Nanobody substitutions against a DUF4325 domain-containing protein

The target, a DUF4325 domain-containing protein from Gammaproteobacteria: MIKTITIVNDFSQSPYGRNEDDVTPEEYKNTGKAFRETLLAPALRDKSNDKVIVVLTGYNRYGRSFLDEAFGGLIRKDGFTYQELLKRLEYKHDTVKSIVNLISERLVKAAKDLGQLPDEDI

The starting nanobody, numbered sequentially along its chain: QVQLQESGGGSVQAGGSLRLSCVASGSISGILFMDWYRQAPGKQRELVAGITITDHTYYGDFVKGRFTISRDNAKNTVYLQMDSLKPEDTAVYYCAAIQAQLNRGRTRYWGHGTQVTVSS

Predicted complex (target, then binder):
Amino acid sequence: MIKTITIVNDFSQSPYGRNEDDVTPEEYKNTGKAFRETLLAPALRDKSNDKVIVVLTGYNRYGRSFLDEAFGGLIRKDGFTYQELLKRLEYKHDTVKSIVNLISERLVKAAKDLGQLPDEDI
Amino acid sequence: QVQLQESGGGSVQAGGSLRLSCVASGSISGILFMDWYRQAPGKQRELVAGITITDHTYYGDFVKGRFTISRDNAKNTVYLQMDSLKPEDTAVYYCAAIQAQLNRGRTRYWGHGTQVTVSS
């Protein structure tokens, strides 16, 4: 089964901030932590989902802190391994490829920090 | 559709406590957040507390540890325990649910509200 999550349709039209420390209480529902905990990590924990596809199209101003918490947090906080995510997680943006590249960078960084990838490579 | 019903409001003396309940019914799959808001006469509706489907809680700054949100998943119910009540807490308290729905984005549903009155 393939699970697709479109952030602007399924989560927030104004995704912003890392976690509760970055935002007002009202804004928590737009953060990378809220996205990861309520939608992304649960979808990946459901093993009936062979693939989880995150569609970032529809919003162009994702901050680094949002993407790092939403995706890097999968490894740092939710116990996913980088190798599992390579197999099961896809993410795309139809027009802004730098968003996709930043997500990839954040996943690699989190993996290196947790000893799942060697530090010797850049 | 999601229907929300609040209960537990009433009148209490300053320093007292109340426990509000909100029961969700209908098409409740996909609710990500359950919130309590309040609105005093002449004021804008403001966030009191909220809770995620993974039990992360968040509180309006004025709460200062006096209120506690919780939920009972088996009963589709969220609670607001309000302690150390002040006259400034007098308001209509509303339950809200924020649901992700396929191809519709995020939809917010409101309850009808329950009155809380705190006398000095």

All structures and outcomes here are computed predictions, and none comes from an experiment.

1. Is the L32->I mutant predicted to bind worse than the starting nanobody? No, better. In CDR1, leucine rests against target L39, while isoleucine reaches both L39 and T38, so branching nearer the backbone may suit this helical patch. Other contacts shift too: the binder gains packing with target K3, E20 and E37, but loses R106's hydrogen bonds to target K29 and N30 and R108's salt bridge to target E26. This mutant becomes the reference, the best design so far, on which further substitutions are made.

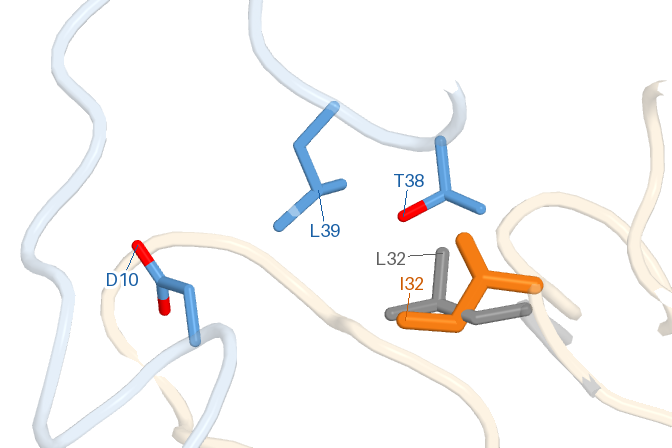
L32->I beside target D10, T38 and L39, with the old side chain gray, the new one orange and target residues blue. In every panel, a dashed line is a polar contact in that particular model; a bond that most other predictions lack is treated as absent in the text.

2. Compared with the reference, does A100->S improve predicted binding? Yes, it does. This CDR3 alanine only grazes target D10 and L39. Serine adds a hydroxyl that hydrogen bonds to the backbone of D10, probably anchoring the loop with very little added bulk. The reference now includes S100.

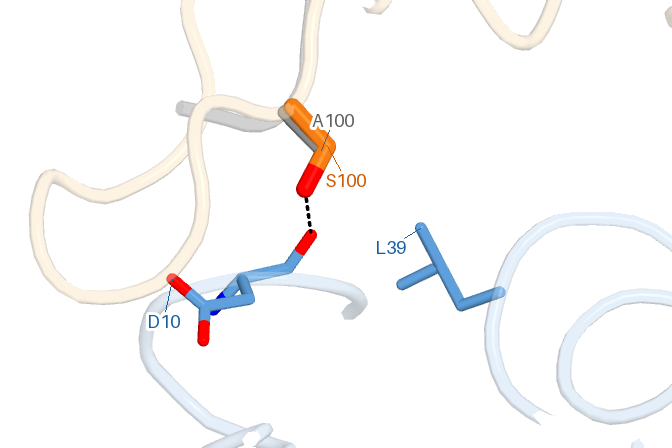
A100->S with target D10 and L39.

3. What would you expect from N103->Q in CDR3? Expect roughly unchanged binding. The longer glutamine reaches target T4, and the hydrogen bond from this residue's backbone to target D10 survives, as it needs no particular side chain. The extra touch seems to count for little, so N103 stays.

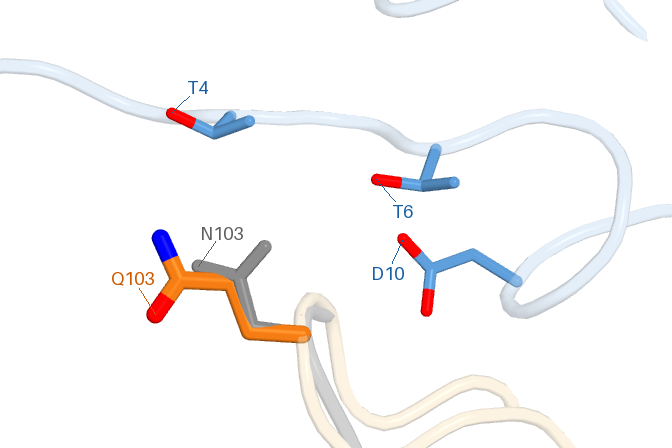
N103->Q near target T4, T6 and D10.

4. Is Q101->H/L102->R worth synthesizing for tighter binding? No, it is predicted to bind worse. In CDR3, Q101 merely brushes target D10, and histidine finds no lasting partner. L102 lies against target K3, I5 and D10, whereas arginine keeps only a faint contact with D10. Losing hydrophobic packing and placing a positive charge near K3 are plausible causes, though the two substitutions cannot be judged separately.

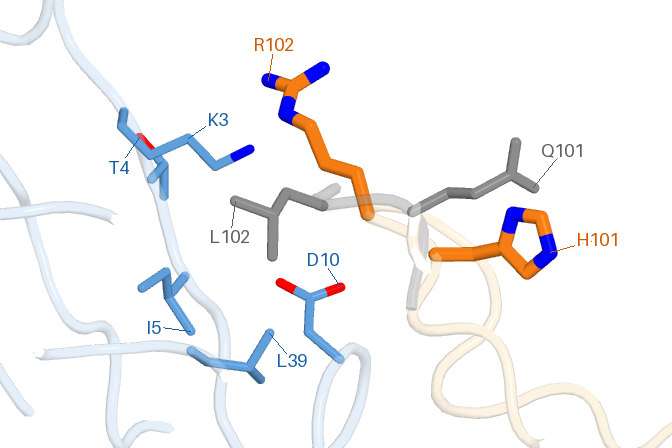
Q101->H/L102->R alongside target K3, T4, I5, D10 and L39.

5. Will S100->M weaken binding in the model? Yes, greatly. Methionine touches target D10 and L39 but cannot make serine's hydrogen bond. Binder L102 also leaves target K3 and I5, and binder T54 loses a hydrogen bond to target E37. The longer side chain may be pushing its neighbors off the surface.

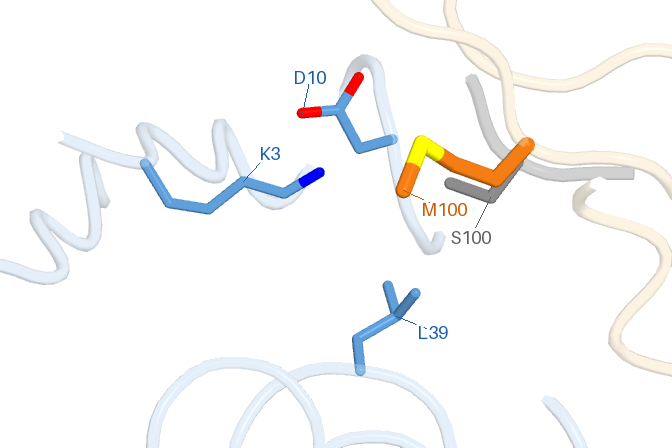
S100->M next to target K3, D10 and L39.

6. Does S100->G bring better predicted binding than the reference? No, it declines steeply. Glycine hardly reaches target D10, the hydrogen bond disappears, and binder L102 loses its own contact with D10. Smallness alone is evidently not enough: the hydroxyl seems to matter, and glycine may also loosen the loop.

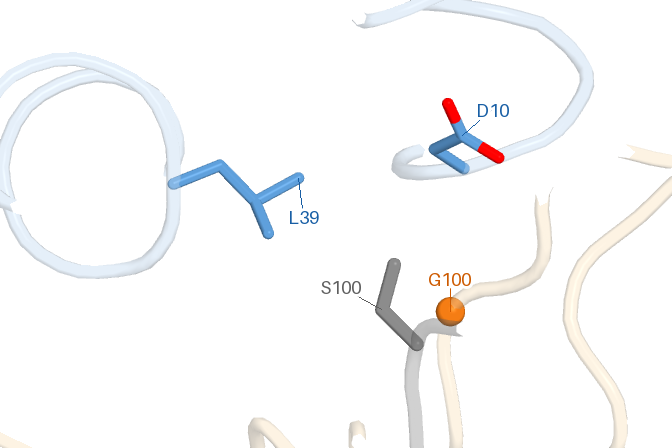
S100->G with target D10 and L39.

7. What should happen if T52->F is made in CDR2? Expect much weaker binding. Threonine sits against target T38, but with phenylalanine the model cannot place the nanobody reliably. There may be no room for a ring here, although without a trustworthy structure that remains a guess.

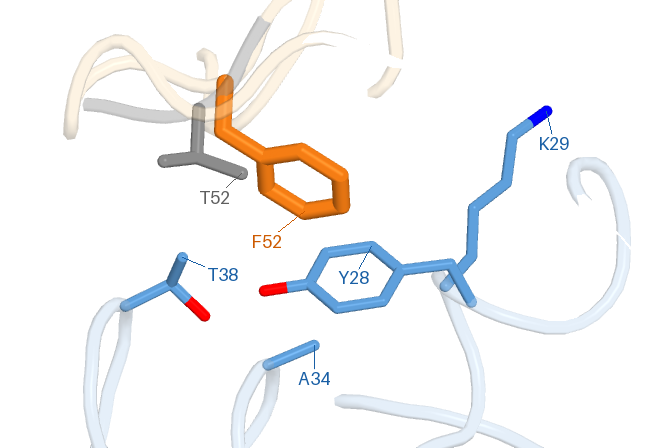
T52->F among target Y28, K29, A34 and T38.

8. If tighter binding is the goal, is F33->Y worth making? No, the prediction is weaker binding. The CDR1 phenylalanine nestles among target F11, K29, A34 and T38, and tyrosine keeps only K29 and T38. Framework residue Y37 also loses contact with target E26. The added hydroxyl gains no hydrogen bond to the target and probably fits this largely nonpolar niche poorly.

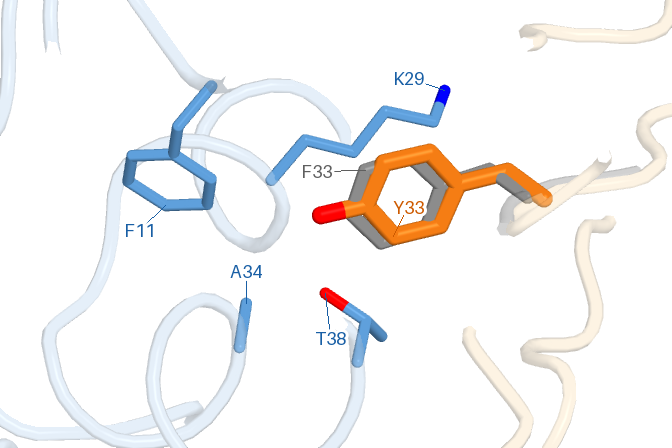
F33->Y among target F11, K29, A34 and T38.

9. Is T52->K expected to bind worse? Yes, far worse. Where threonine meets target T38, lysine leaves the model without a dependable binding arrangement. Lysine and phenylalanine differ in chemistry but are both much larger than threonine, which suggests that space is the constraint.

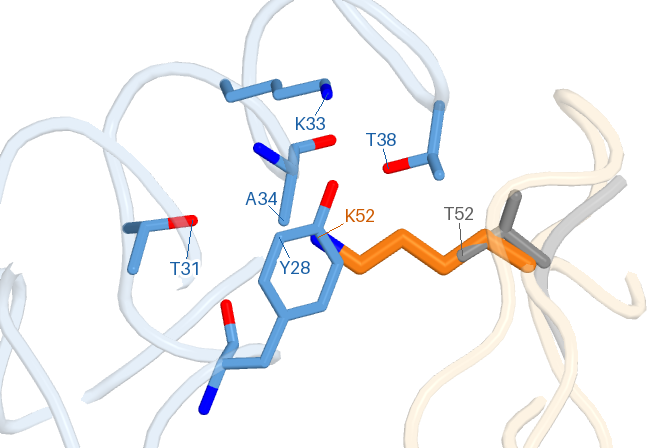
T52->K, laid onto the reference's pose, with target Y28, T31, K33, A34 and T38.

10. Set against the reference, does R106->L improve modelled binding? No, it declines. This CDR3 arginine pairs backbone to backbone with target N9, lies along D10 and F11, and hydrogen bonds to the backbone of F11. Leucine keeps all but that last bond, so the polar tip appears useful. The binder also loses contacts from I32 to target L39, H56 to target E20 and G105 to target D10.

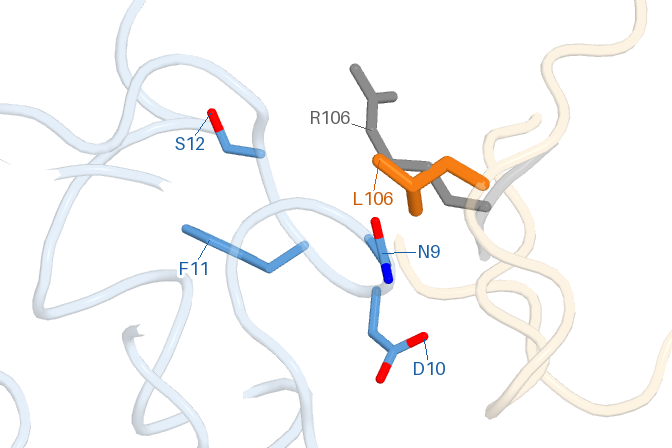
R106->L along target N9, D10, F11 and S12.

11. What would you expect with R106->G? Expect far weaker binding. Only the backbone bond to target N9 remains at this position, while binder F33 parts from target T38 and binder T54 from target E37. The steeper fall than with leucine suggests that arginine's hydrocarbon stem contributes as well as its tip.

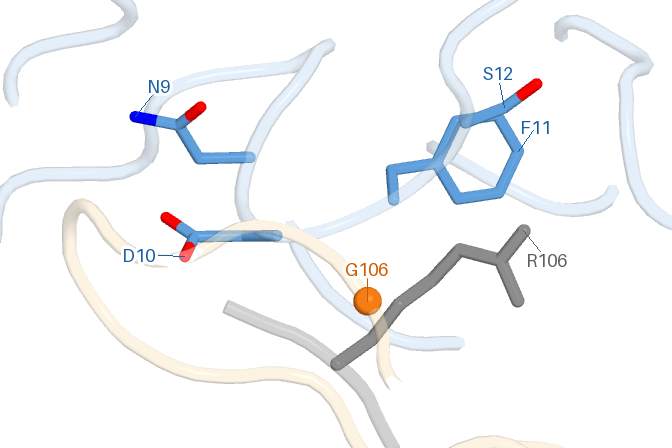
R106->G along target N9, D10, F11 and S12.

12. Would L102->I/N103->E be worth synthesizing? Yes, likely so, since predicted binding improves. Isoleucine keeps target K3 and I5 and trades D10 for L39, a more natural partner for a hydrophobic side chain. Glutamate retains the backbone bond to target D10, touches T4 and hydrogen bonds to T4's backbone. Either substitution or both could be responsible, and both enter the reference.

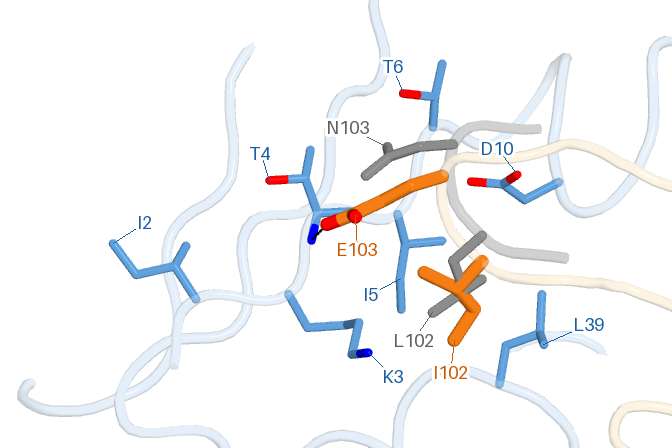
L102->I/N103->E facing target I2, K3, T4, I5, T6, D10 and L39.

13. Does the model have F33->H/R106->Y binding worse? Yes, much worse, and in a different pose. F33 had contacted target K29, A34 and T38, and R106 target N9, D10 and F11. Now H33 hydrogen bonds to target Y82, while Y106 bonds to target Q83 and lies against Q116, L117 and P118. Changing two apparent anchors together probably costs the original site, and the new contacts do not compensate.

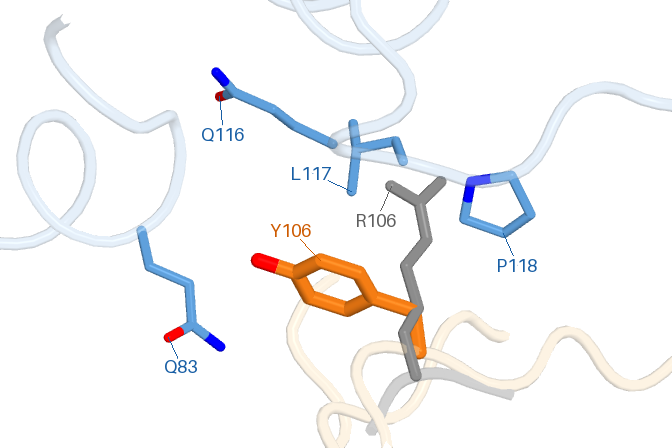
R106->Y with target Q83, Q116, L117 and P118, the old binder laid onto the new pose.

14. Is predicted binding any better with D35->A? No, it falls sharply. This CDR1 aspartate forms a salt bridge with target K29, and with alanine no credible complex emerges. Since binder F33 and Y58 also flank that lysine, removing its counter-charge plausibly makes it costly to bury.

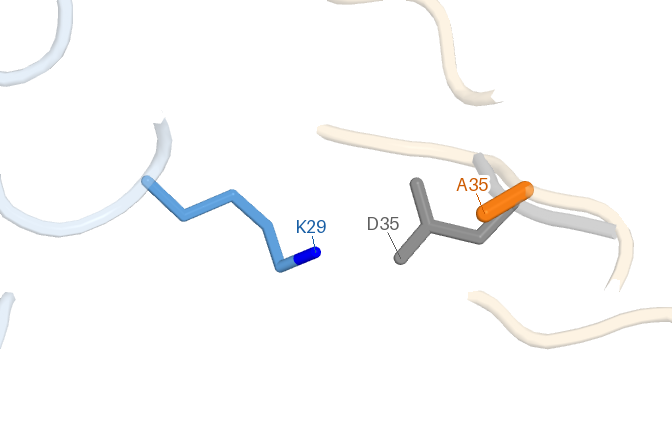
D35->A, laid onto the reference's pose, with target K29.

15. What do you anticipate for S100->Y? Expect much weaker binding. Tyrosine touches target D10 but gives up serine's hydrogen bond and its contact with target L39. Binder I102 loses target I5 and L39, and binder E103 loses its bond to target T4. A new hydrogen bond from binder Y37 to target K29 does not offset this. A hydroxyl apparently helps here only on a short side chain.

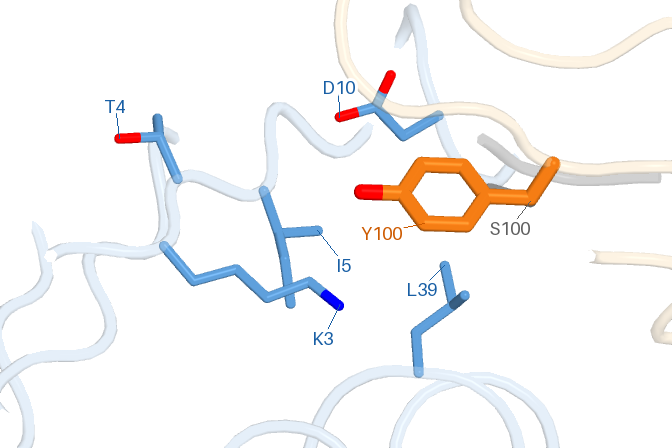
S100->Y near target K3, T4, I5, D10 and L39.

16. Is S100->G/I102->T a good candidate for tighter binding? No, it is modelled as worse. Glycine again forfeits the bond to target D10, and threonine holds none of isoleucine's contacts with target K3, I5 and L39. The loop seems to rearrange: binder Q101 now hydrogen bonds to target K3, T4 and D10, while binder E103 lets go of T4 and D10. Glycine already hurt alone in an earlier reference, so threonine's share is unclear.

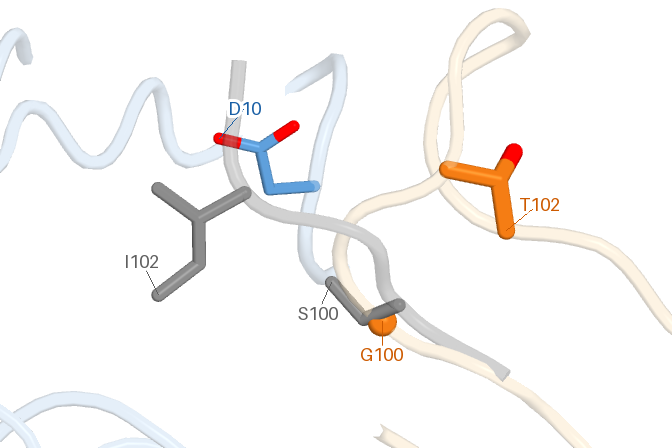
S100->G/I102->T with target D10, the old binder laid onto the new pose.

17. Is T52->S going to bind worse, according to the model? No, about equally. In the current reference, threonine only skims target Y28 and T38. Serine still skims T38, and binder F33 picks up Y28. This fits a position that needs a small residue more than any particular contact. The reference keeps T52.

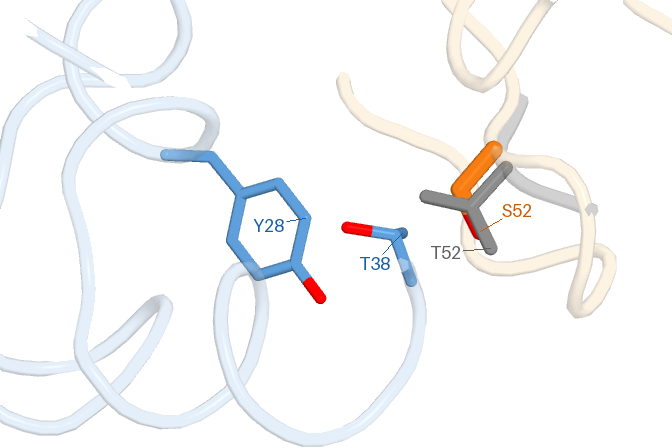
T52->S with target Y28 and T38.

18. Compared with the reference, does R108->E improve predicted binding? No, it is on a par. This CDR3 arginine lies near the like charge of target K29, so a reversal might seem helpful, but glutamate forms no stable contact with the target. Elsewhere, binder F33 gains target F11 and binder Y37 bonds to K29, while binder I102 loses target K3. These shifts may cancel, and R108 stays.

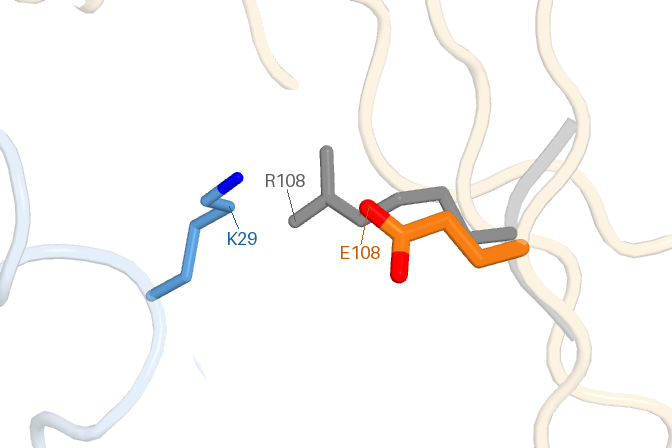
R108->E near target K29.

The best design overall carries L32->I/A100->S/L102->I/N103->E. It has a confidently modelled interface and is predicted to bind far better than the starting nanobody.

Its sequence: QVQLQESGGGSVQAGGSLRLSCVASGSISGIIFMDWYRQAPGKQRELVAGITITDHTYYGDFVKGRFTISRDNAKNTVYLQMDSLKPEDTAVYYCAAIQSQIERGRTRYWGHGTQVTVSS

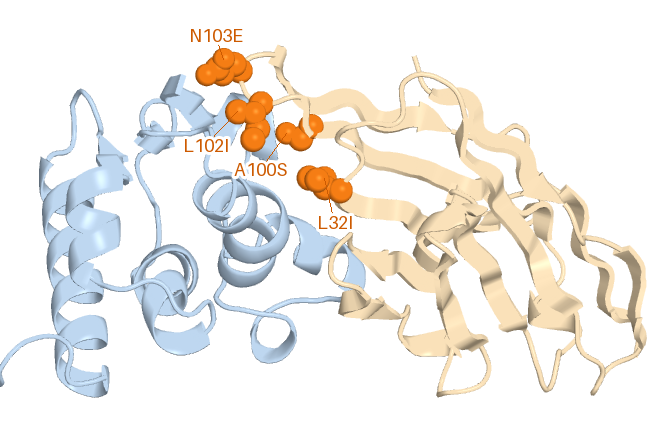
The whole final complex, with the target pale blue, the binder pale orange and the side chains that differ from the start as orange spheres.

So what does this target want from a binder? Along its helical face, the predictions favor an acidic residue at binder position 35 to pair with target K29, phenylalanine at 33 against target K29, A34 and T38, and isoleucine at 32 against target T38 and L39. Position 52 should stay small, with threonine or serine. Binder L47, I53, T54, H56 and Y58 complete this face in the model, though their preferences are untested.

In CDR3, the predictions favor serine at 100 and arginine at 106, whose side chains hydrogen bond to the target's backbone at D10 and F11. They also favor the pairing of isoleucine at 102, against target K3, I5 and L39, with glutamate at 103, bonded to the backbone of target T4.

They argue against bulk at 52 or 100, glycine at 100 or 106, a more polar ring at 33, and loss of the charge at 35 or the polar tip at 106. Arginine and threonine at 102 look unpromising too, though each is seen only alongside another substitution. Reversing the charge at 108 brings no predicted gain.